The starting design is an antibody Fv modeled against a mostly helical face of an ArsR family transcriptional regulator from Pseudomonadota.

Target sequence: MLDLVRRLARHLRDNPFAGDTKEGITQWWLGLTPASVDLVEQLLASLQAAGLIESVRGLDGLVHYRRTSPDASTNAQFDRLIANPANPQRDR

Starting design: VH: EVQLVESGAEVKKPGSSVKVSCKASGYTFTDYHIHWVRQAPGQGLEWMGGILPIVDLAYYAQKFQGRVTITADESTSTAYMELSSLRSEDTAVYYCARSAPLRPAALDVWGQGTTVTVSS VL: QSALTQPASVSGSLGQSVTISCTGTSSDGRGIRYVSWYQQHPGKAPNLMIYETTRASGVSNRFSGSKSGNTASLTISGLQAEDEADYYCSSFGSNQPVVFGGGTKLTVL

The two are predicted to dock like this:
């Protein structure tokens, strides 16, 4: 489940100007079926709440998601999402 | 067992600040949102803000922007909420609660609550 | 996304069913989203009962959630004395991730 967080974070780290609808992100960024769109939307909502991504209504009337700041100032946050969370010292 | 344990009750004077802690155990602290929700006597639940510790980014209800600071310490698995410029209207029970990233609006575990009394 | 409207109080007799409503306004065409229901007994923290239509672990099947349009509903069947509590809905809003309703006091007669 947290693997989707890392995969989405990696995509946005590698493609800082990328944007798409929840359906496009589900299919093209994550390689998932339309059945996963609600799960992906909730993930997008988590990252949006944290300020890492924003949503914008396009001229097509659809909501598009993109990185709030595509410059280096937010790369560290994406790198933390990508990193393996296992830390032996947390078990103490 | 998943638990959130909050710090003890506080009595404060108007104009001061209070900092409430919320210690998490039984799960991977950095992977879940921590939210702060308050409840004034006889009133409903009011969301104040939250944090996603893995990215160390806090977010706030507009009403509290500028008065509340939410932080997290990964090394102690503890979140903090500091409310400044206290007024009598801030007398309430302050709860922390968590949510999973894939269920961001579902507050599935709650602290026991911290009573903050602002005496005029 | 903005305010969630709940009735201030509802009542029901032991063994009957009651439904508590939670109505939002649709401002972005998405309707009320990711609704949760919480039960709160006096002096205690709220307890998550339902997320969307899924009961939280350990919650009786007497509790069910549904949604139609901008209204979510919590239905409690087979009312018992311990169901007397305050109930809150919440949803994911466009301006903040958690918006609570005003709460509903359930009285069991």
């Amino acid at each position: 489940m947290l693997d989707l967080v890392r995969r989405l974070a990696r995509h946005l780290r590698d493609n800082p100007f990328a944007g798409d609808t929840k359906e496009g992100i589900t299919q093209w960024w994550l390689g998932l079926t339309p059945a996963s769109v609600d799960l992906v939307e909730q993930l997008l909502a988590s990252l949006q709440a944290a300020g890492l991504i924003e949503s914008v209504r396009g001229l097509d009337g659809l909501v598009h998601y993109r990185r709030t700041s595509p410059d280096a100032s937010t790369n560290a946050q994406f790198d933390r999402l990508i990193a393996n969370p296992a830390n032996p010292q947390r078990d103490r | 067992e998943v638990q959130l344990v909050e710090s003890g009750a506080e009595v404060k004077k108007p104009g001061s600040s209070v900092k409430v802690s919320c210690k998490a155990s039984g799960y991977t602290f950095t992977d879940y949102h921590i939210h702060w929700v308050r409840q004034a006597p006889g009133q409903g639940l009011e969301w104040m803000g939250g944090i996603l510790p893995i990215v160390d980014l806090a977010y706030y209800a507009q009403k509290f922007q500028g008065r509340v600071t939410i932080t997290a310490d990964e090394s102690t698995s503890t979140a903090y909420m500091e409310l400044s410029s206290l007024r009598s209207e801030d007398t309430a029970v302050y709860y922390c609660a968590r949510s999973a990233p894939l269920r961001p609006a579902a507050l599935d575990v709650w602290g026991q609550g911290t009573t903050v009394t602002v005496s005029s | 996304q903005s305010a969630l409207t709940q009735p201030a109080s509802v009542s029901g007799s032991l063994g009957q069913s009651v439904t508590i409503s939670c109505t939002g306004t649709s401002s972005d065409g998405r309707g009320i989203r990711y609704v949760s229901w919480y039960q709160q007994h006096p002096g205690k923290a709220p307890n998550l009962m339902i997320y969307e239509t899924t009961r939280a672990s350990g919650v009786s099947n007497r509790f069910s959630g549904s949604k139609s349009g901008n209204t979510a509903s919590l239905t409690i069947s087979g009312l018992q004395a311990e169901d007397e509590a305050d109930y809150y809905c919440s949803s994911f809003g466009s301006n903040q991730p958690v918006v609570f309703g005003g709460g509903t006091k359930l009285t069991v007669l």

Binder residues are labelled heavy or light and numbered sequentially along each chain. CDR-H2 lies against a largely nonpolar patch formed by target A50, L52, Q77 and L81. CDR-H3 follows the target helix from L39 to S46, while the light chain makes polar contacts with target E41, Q42, R57 and Y65. All structures and binding effects here are computed, and none has been checked by experiment. Each mutant is built on and compared with the current lead, initially the starting design.

What does heavy L52->V do to a position that rests against target A50?

Prediction: The change is expected to hurt, and the mutant has no reliable pose. Valine is shorter and branches closer to the backbone, so it may cover the small alanine less well.

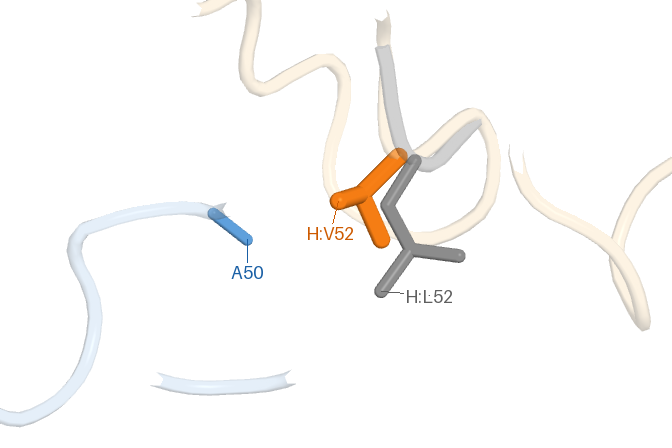
Heavy L52->V is overlaid on the lead's pose, with the old side chain gray, the new one orange and target A50 blue. The close-ups each come from a single predicted structure, whose polar contacts are dashed; the description keeps to bonds found in a majority of the models.

Light Y34 hydrogen-bonds to target E41 and lies against E41 and Q42. How does light Y34->H fare?

Prediction: Predicted binding is reduced. The complex cannot be modeled with confidence, but histidine's smaller ring probably cannot both cover the helix and reach as far as the tyrosine hydroxyl.

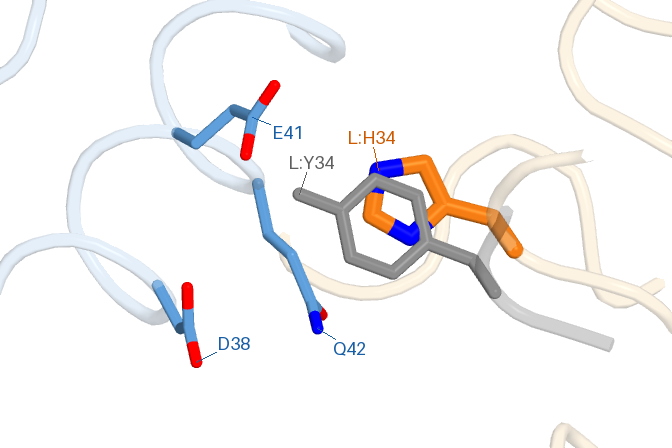
Light Y34->H is shown with target D38, E41 and Q42.

What about light R30->G, where the arginine forms a hydrogen bond with target Y65?

Prediction: This is predicted to impair binding, with no clear placement on the target. Glycine has no side chain to offer a polar partner, and it may also loosen CDR-L1.

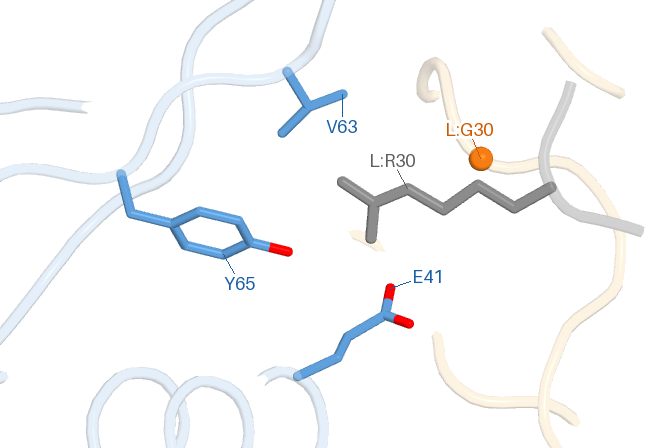
Light R30->G appears beside target E41, V63 and Y65.

Light R33 forms a salt bridge with target E41. What follows from light R33->H?

Prediction: The change is predicted to be harmful, and its new contacts are uncertain. Histidine is shorter and mostly uncharged at neutral pH, which likely makes it a poorer partner for glutamate.

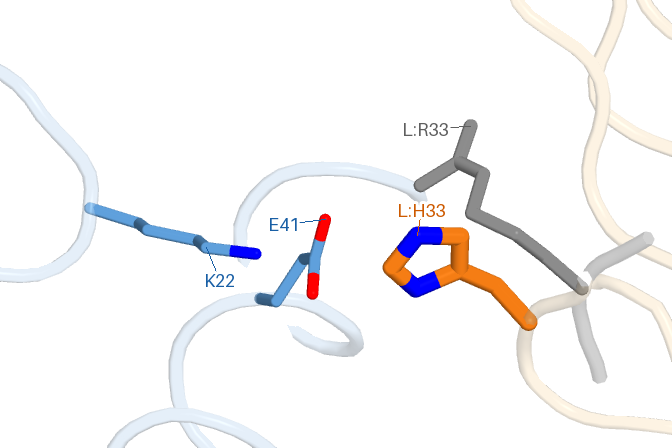
Light R33->H is drawn with target K22 and E41.

Heavy T28, in CDR-H1, has no consistent contact with the target. What is the effect of heavy T28->H?

Prediction: It is expected to hurt, and no dependable pose emerges. The contacts do not explain this result.

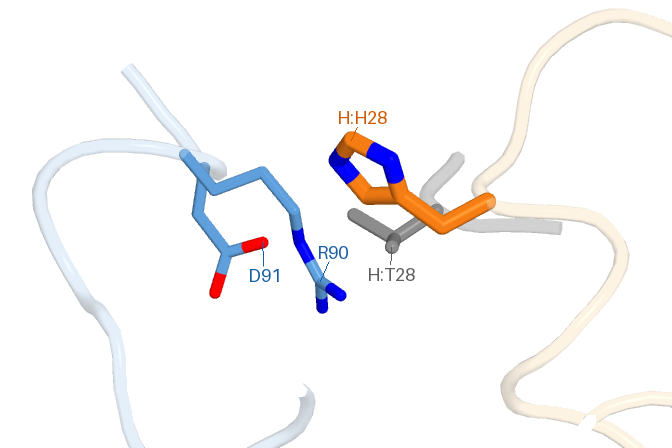
Heavy T28->H is shown with target R90 and D91.

In CDR-H3, heavy L102 nestles against target M1, L39 and L43. What happens with heavy L102->P?

Prediction: Predicted binding is greatly reduced, and the mutant's position is unresolved. Proline lacks leucine's reach toward these hydrophobic residues, and its ring restricts the backbone, so both packing and loop shape may suffer.

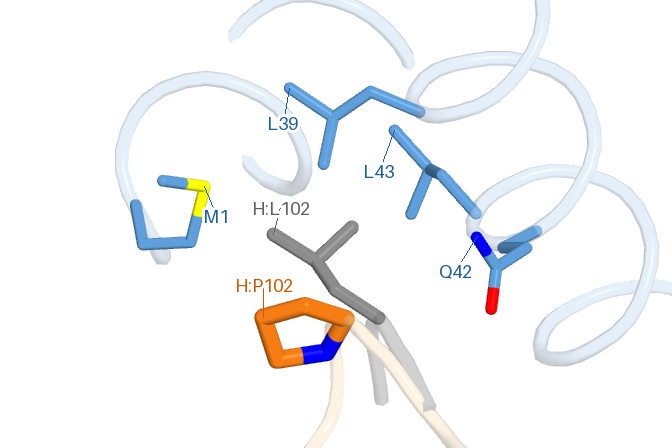
Heavy L102->P is laid onto the lead's pose near target M1, L39, Q42 and L43.

How does light Y51->E fare at a framework position that touches target Q42 and hydrogen-bonds to it?

Prediction: Glutamate is predicted to impair binding, leaving no trustworthy pose. It can accept a hydrogen bond but has no ring to lay against the glutamine, a support this particular lead may depend on.

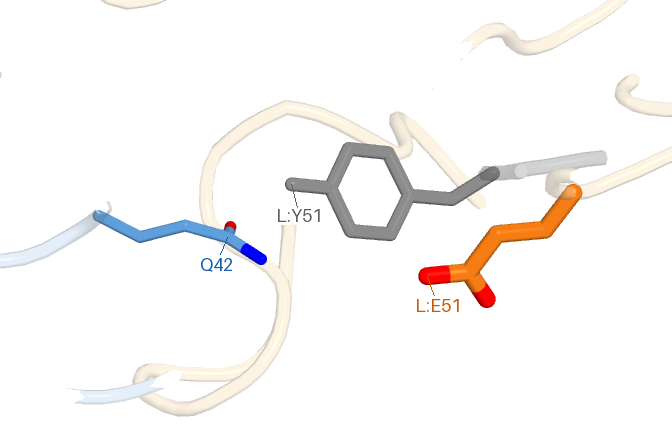
Light Y51->E appears with target Q42.

Heavy R103, in CDR-H3, only grazes target Q42. What does heavy R103->F do?

Prediction: The change is predicted to be harmful. With so little contact beforehand and an uncertain pose afterward, the interface offers no clear reason.

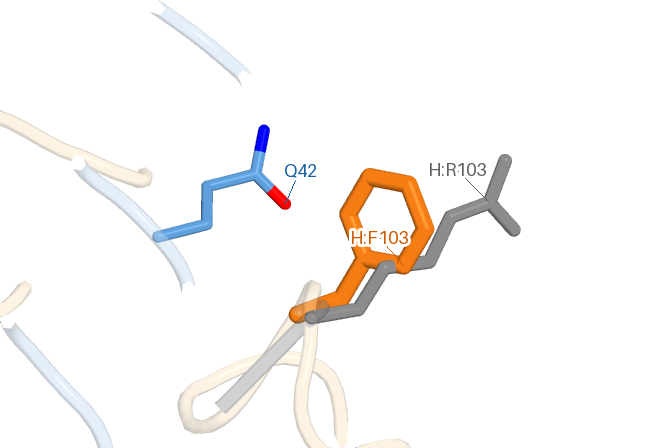
Heavy R103->F is drawn beside target Q42.

What if light Y51->D replaces the tyrosine that leans on and hydrogen-bonds to target Q42?

Prediction: Predicted binding is reduced, and the mutant cannot be placed reliably. As with glutamate, losing the tyrosine's contact may be more than the interface can absorb in its present form.

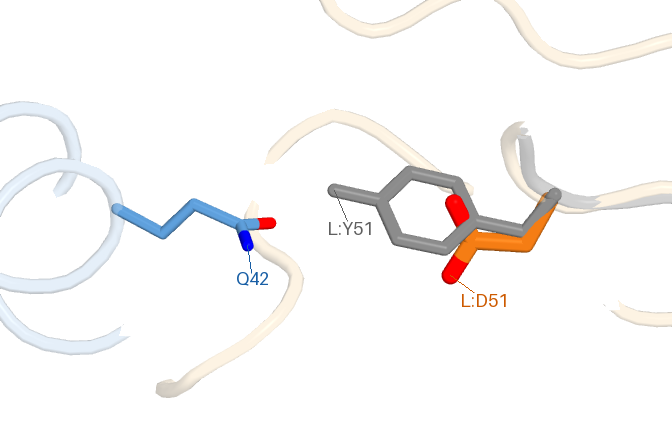
Light Y51->D is superimposed on the lead's pose beside target Q42.

Heavy L102->F puts an aromatic ring where leucine meets target M1, L39 and L43. How does it compare?

Prediction: Phenylalanine is expected to hurt, though less than proline does. Its contacts are unclear, but since it is also hydrophobic, the result suggests that size and shape matter at this patch.

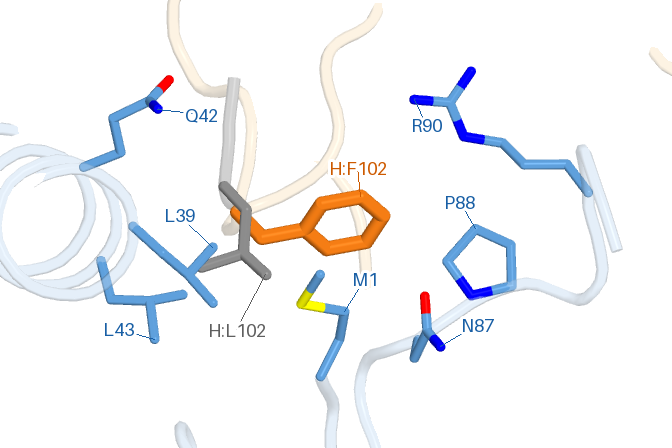
Heavy L102->F is shown among target residues including M1, L39, Q42 and L43.

In CDR-H2, heavy V55 sits against target L52, Q77 and L81. What comes of heavy V55->L?

Prediction: This is predicted to impair binding, and modeling gives no convincing arrangement. The longer leucine may crowd a space that valine already fills.

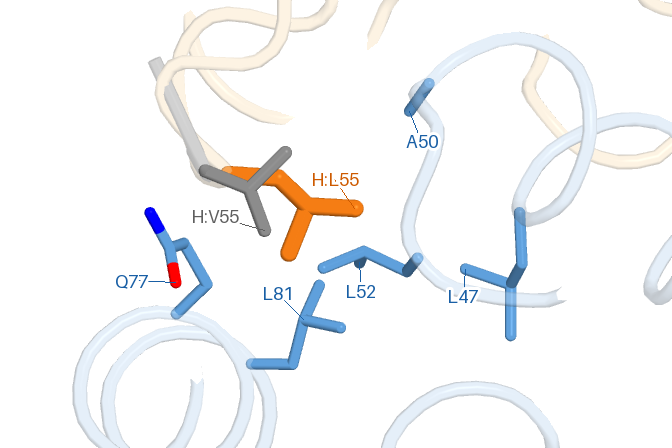
Heavy V55->L is overlaid on the lead's pose with target L47, A50, L52, Q77 and L81.

Nearby, heavy L57 touches target A50, L52 and Q77. What does heavy L57->A do?

Prediction: Predicted binding is greatly improved, and this mutant becomes the current lead. Alanine touches only target A50, but heavy V55 gains a backbone hydrogen bond to target Q77. Across the interface, light D28 loses its backbone hydrogen bond to target R57. Trimming the side chain probably lets CDR-H2 settle more comfortably, which would outweigh the packing given up.

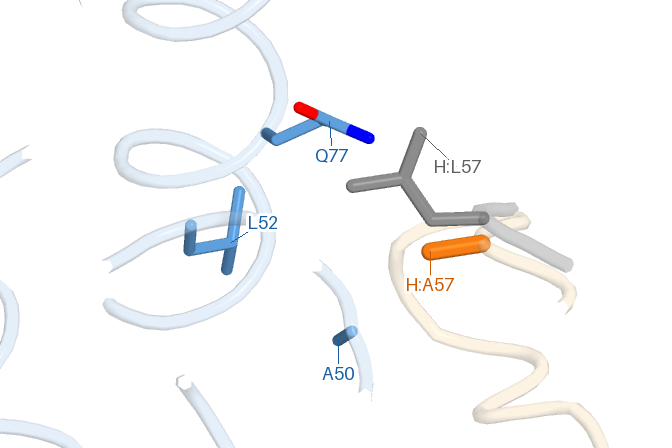
Heavy L57->A appears with target A50, L52 and Q77.

With heavy A57 in place, what is the effect of heavy R103->Y, where arginine just brushes target Q42?

Prediction: The change is expected to hurt. Tyrosine reaches target L39, but light Y51 stops packing against target Q42. Both aromatic replacements fare worse than arginine, so a rigid ring may fit this part of the loop poorly, or the charge may help indirectly.

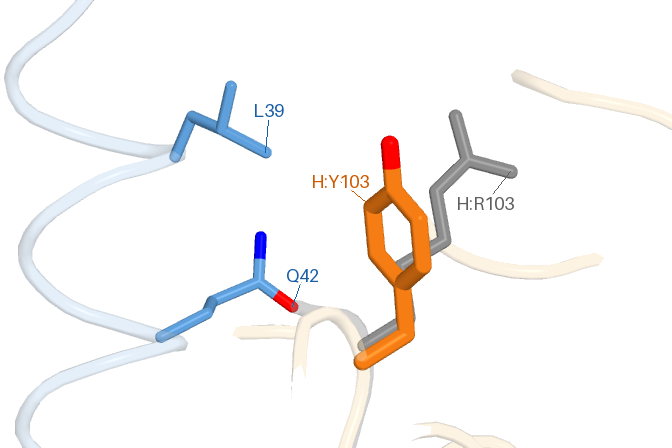
Heavy R103->Y is drawn with target L39 and Q42.

How does heavy L102->P fare in the current lead, where leucine still contacts target M1, L39 and L43?

Prediction: It is again predicted to be very harmful, with no credible pose. The change in CDR-H2 apparently cannot make up for lost hydrophobic contact or an altered backbone in CDR-H3.

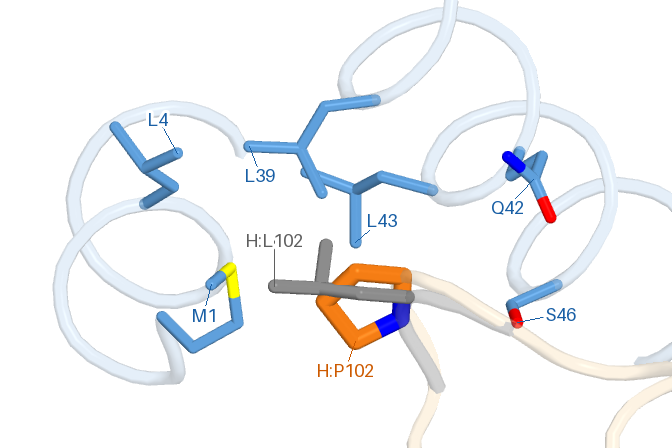
Heavy L102->P is shown with target M1, L4, L39, Q42, L43 and S46.

Heavy P104 rests on target Q42 in the current lead. What happens with heavy P104->I?

Prediction: Isoleucine is predicted to improve binding and joins heavy A57 in the current lead. It lies against target A45 instead. Its branched hydrocarbon side chain likely suits the alanine's methyl group, and removing proline may also let the loop adjust.

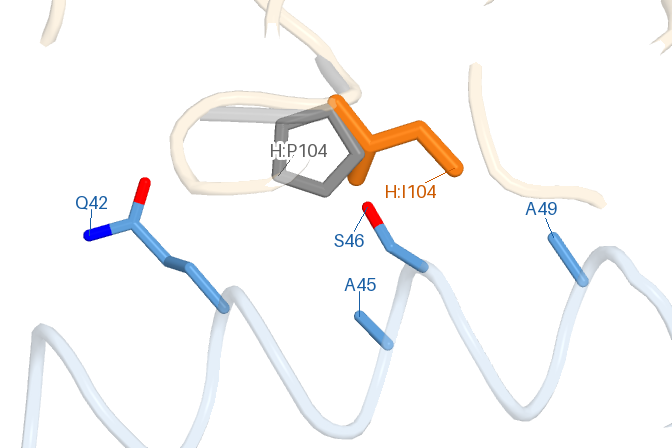
Heavy P104->I appears alongside target Q42, A45, S46 and A49.

Heavy V55 contacts target L52, Q77 and L81 and now has a backbone hydrogen bond to Q77. What about heavy V55->D?

Prediction: Predicted binding is sharply reduced, and the pose becomes uncertain. Aspartate would bring a charge against the target's leucines, probably shedding water without a compensating partner.

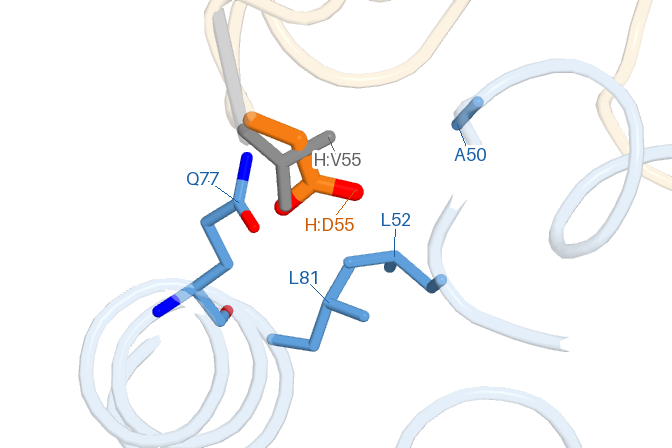
Heavy V55->D is laid onto the lead's pose near target A50, L52, Q77 and L81.

Light Y51 still touches and hydrogen-bonds to target Q42. What does light Y51->D do alongside heavy A57 and I104?

Prediction: Here it is predicted to be harmless, with no clear gain, so the current lead keeps tyrosine. Aspartate makes no lasting target contact, while heavy R103 comes to rest on target Q42. That contact, or firmer support from the altered heavy loops, may explain why a change that sets back the starting design is now tolerated.

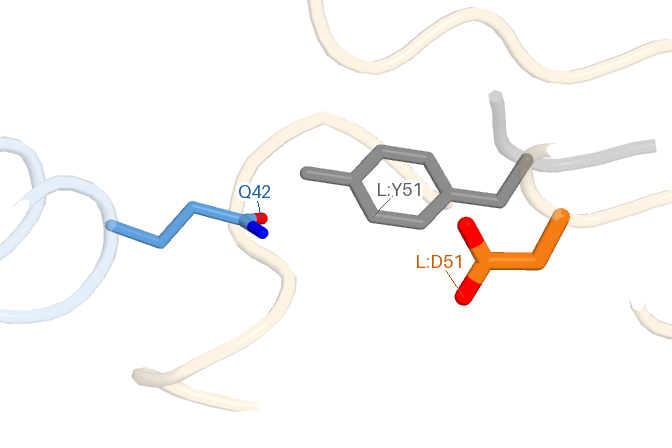
Light Y51->D is drawn with target Q42.

In CDR-L3, light F92 lies against target A45. How does light F92->L compare?

Prediction: The change is expected to help and is carried into the current lead. Leucine keeps the contact with target A45. Light Y34 now touches target D38 and hydrogen-bonds to both its side chain and its backbone, while heavy I54 loses contact with target L81. The smaller residue may let the light chain sit closer to the helix.

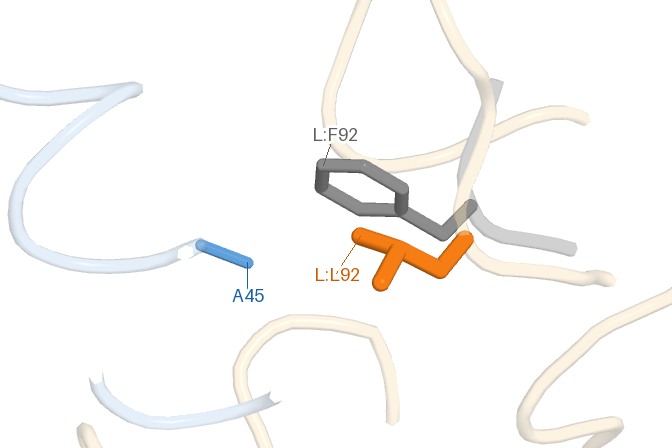
Light F92->L is shown beside target A45.

The best design overall combines heavy L57->A, heavy P104->I and light F92->L. Its predicted binding is greatly improved over the start, and its interface is modeled with confidence.

Final design: VH: EVQLVESGAEVKKPGSSVKVSCKASGYTFTDYHIHWVRQAPGQGLEWMGGILPIVDAAYYAQKFQGRVTITADESTSTAYMELSSLRSEDTAVYYCARSAPLRIAALDVWGQGTTVTVSS VL: QSALTQPASVSGSLGQSVTISCTGTSSDGRGIRYVSWYQQHPGKAPNLMIYETTRASGVSNRFSGSKSGNTASLTISGLQAEDEADYYCSSLGSNQPVVFGGGTKLTVL

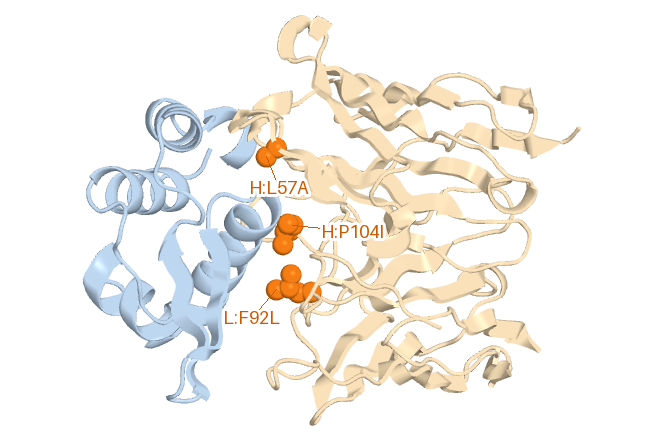
The whole final complex shows the target in pale blue and the binder in pale orange, with side chains that differ from the start as orange spheres.

What does this target want from a binder?

The predictions favor aliphatic side chains of closely matched size on its nonpolar surfaces. In CDR-H2, that means leucine at heavy 52 and a small alanine at heavy 57 against target A50, with valine at heavy 55 against target L52, Q77 and L81. Along the central helix, they favor leucine at heavy 102 for target L39 and L43, and isoleucine at heavy 104 with leucine at light 92 around target A45.

Polar contacts frame this packing. In the final model, target E41 forms salt bridges with light R30 and R33 and a hydrogen bond with light Y34, which suggests keeping the long positive side chains and the tyrosine. Heavy H33 and the backbone of heavy P101 hydrogen-bond to target S46, heavy D31 does so to target N84, and heavy E74 pairs with target R80, although no mutant tests these positions.

The predictions weigh most heavily against proline at heavy 102 and aspartate at heavy 55. They also disfavor extra bulk at those positions or at heavy 57, aromatic rings at heavy 103, histidine at heavy 28, and shorter replacements at heavy 52 or light 30, 33 and 34. Tyrosine is the safer choice at light 51, where the predicted tolerance for aspartate depends on the rest of the interface.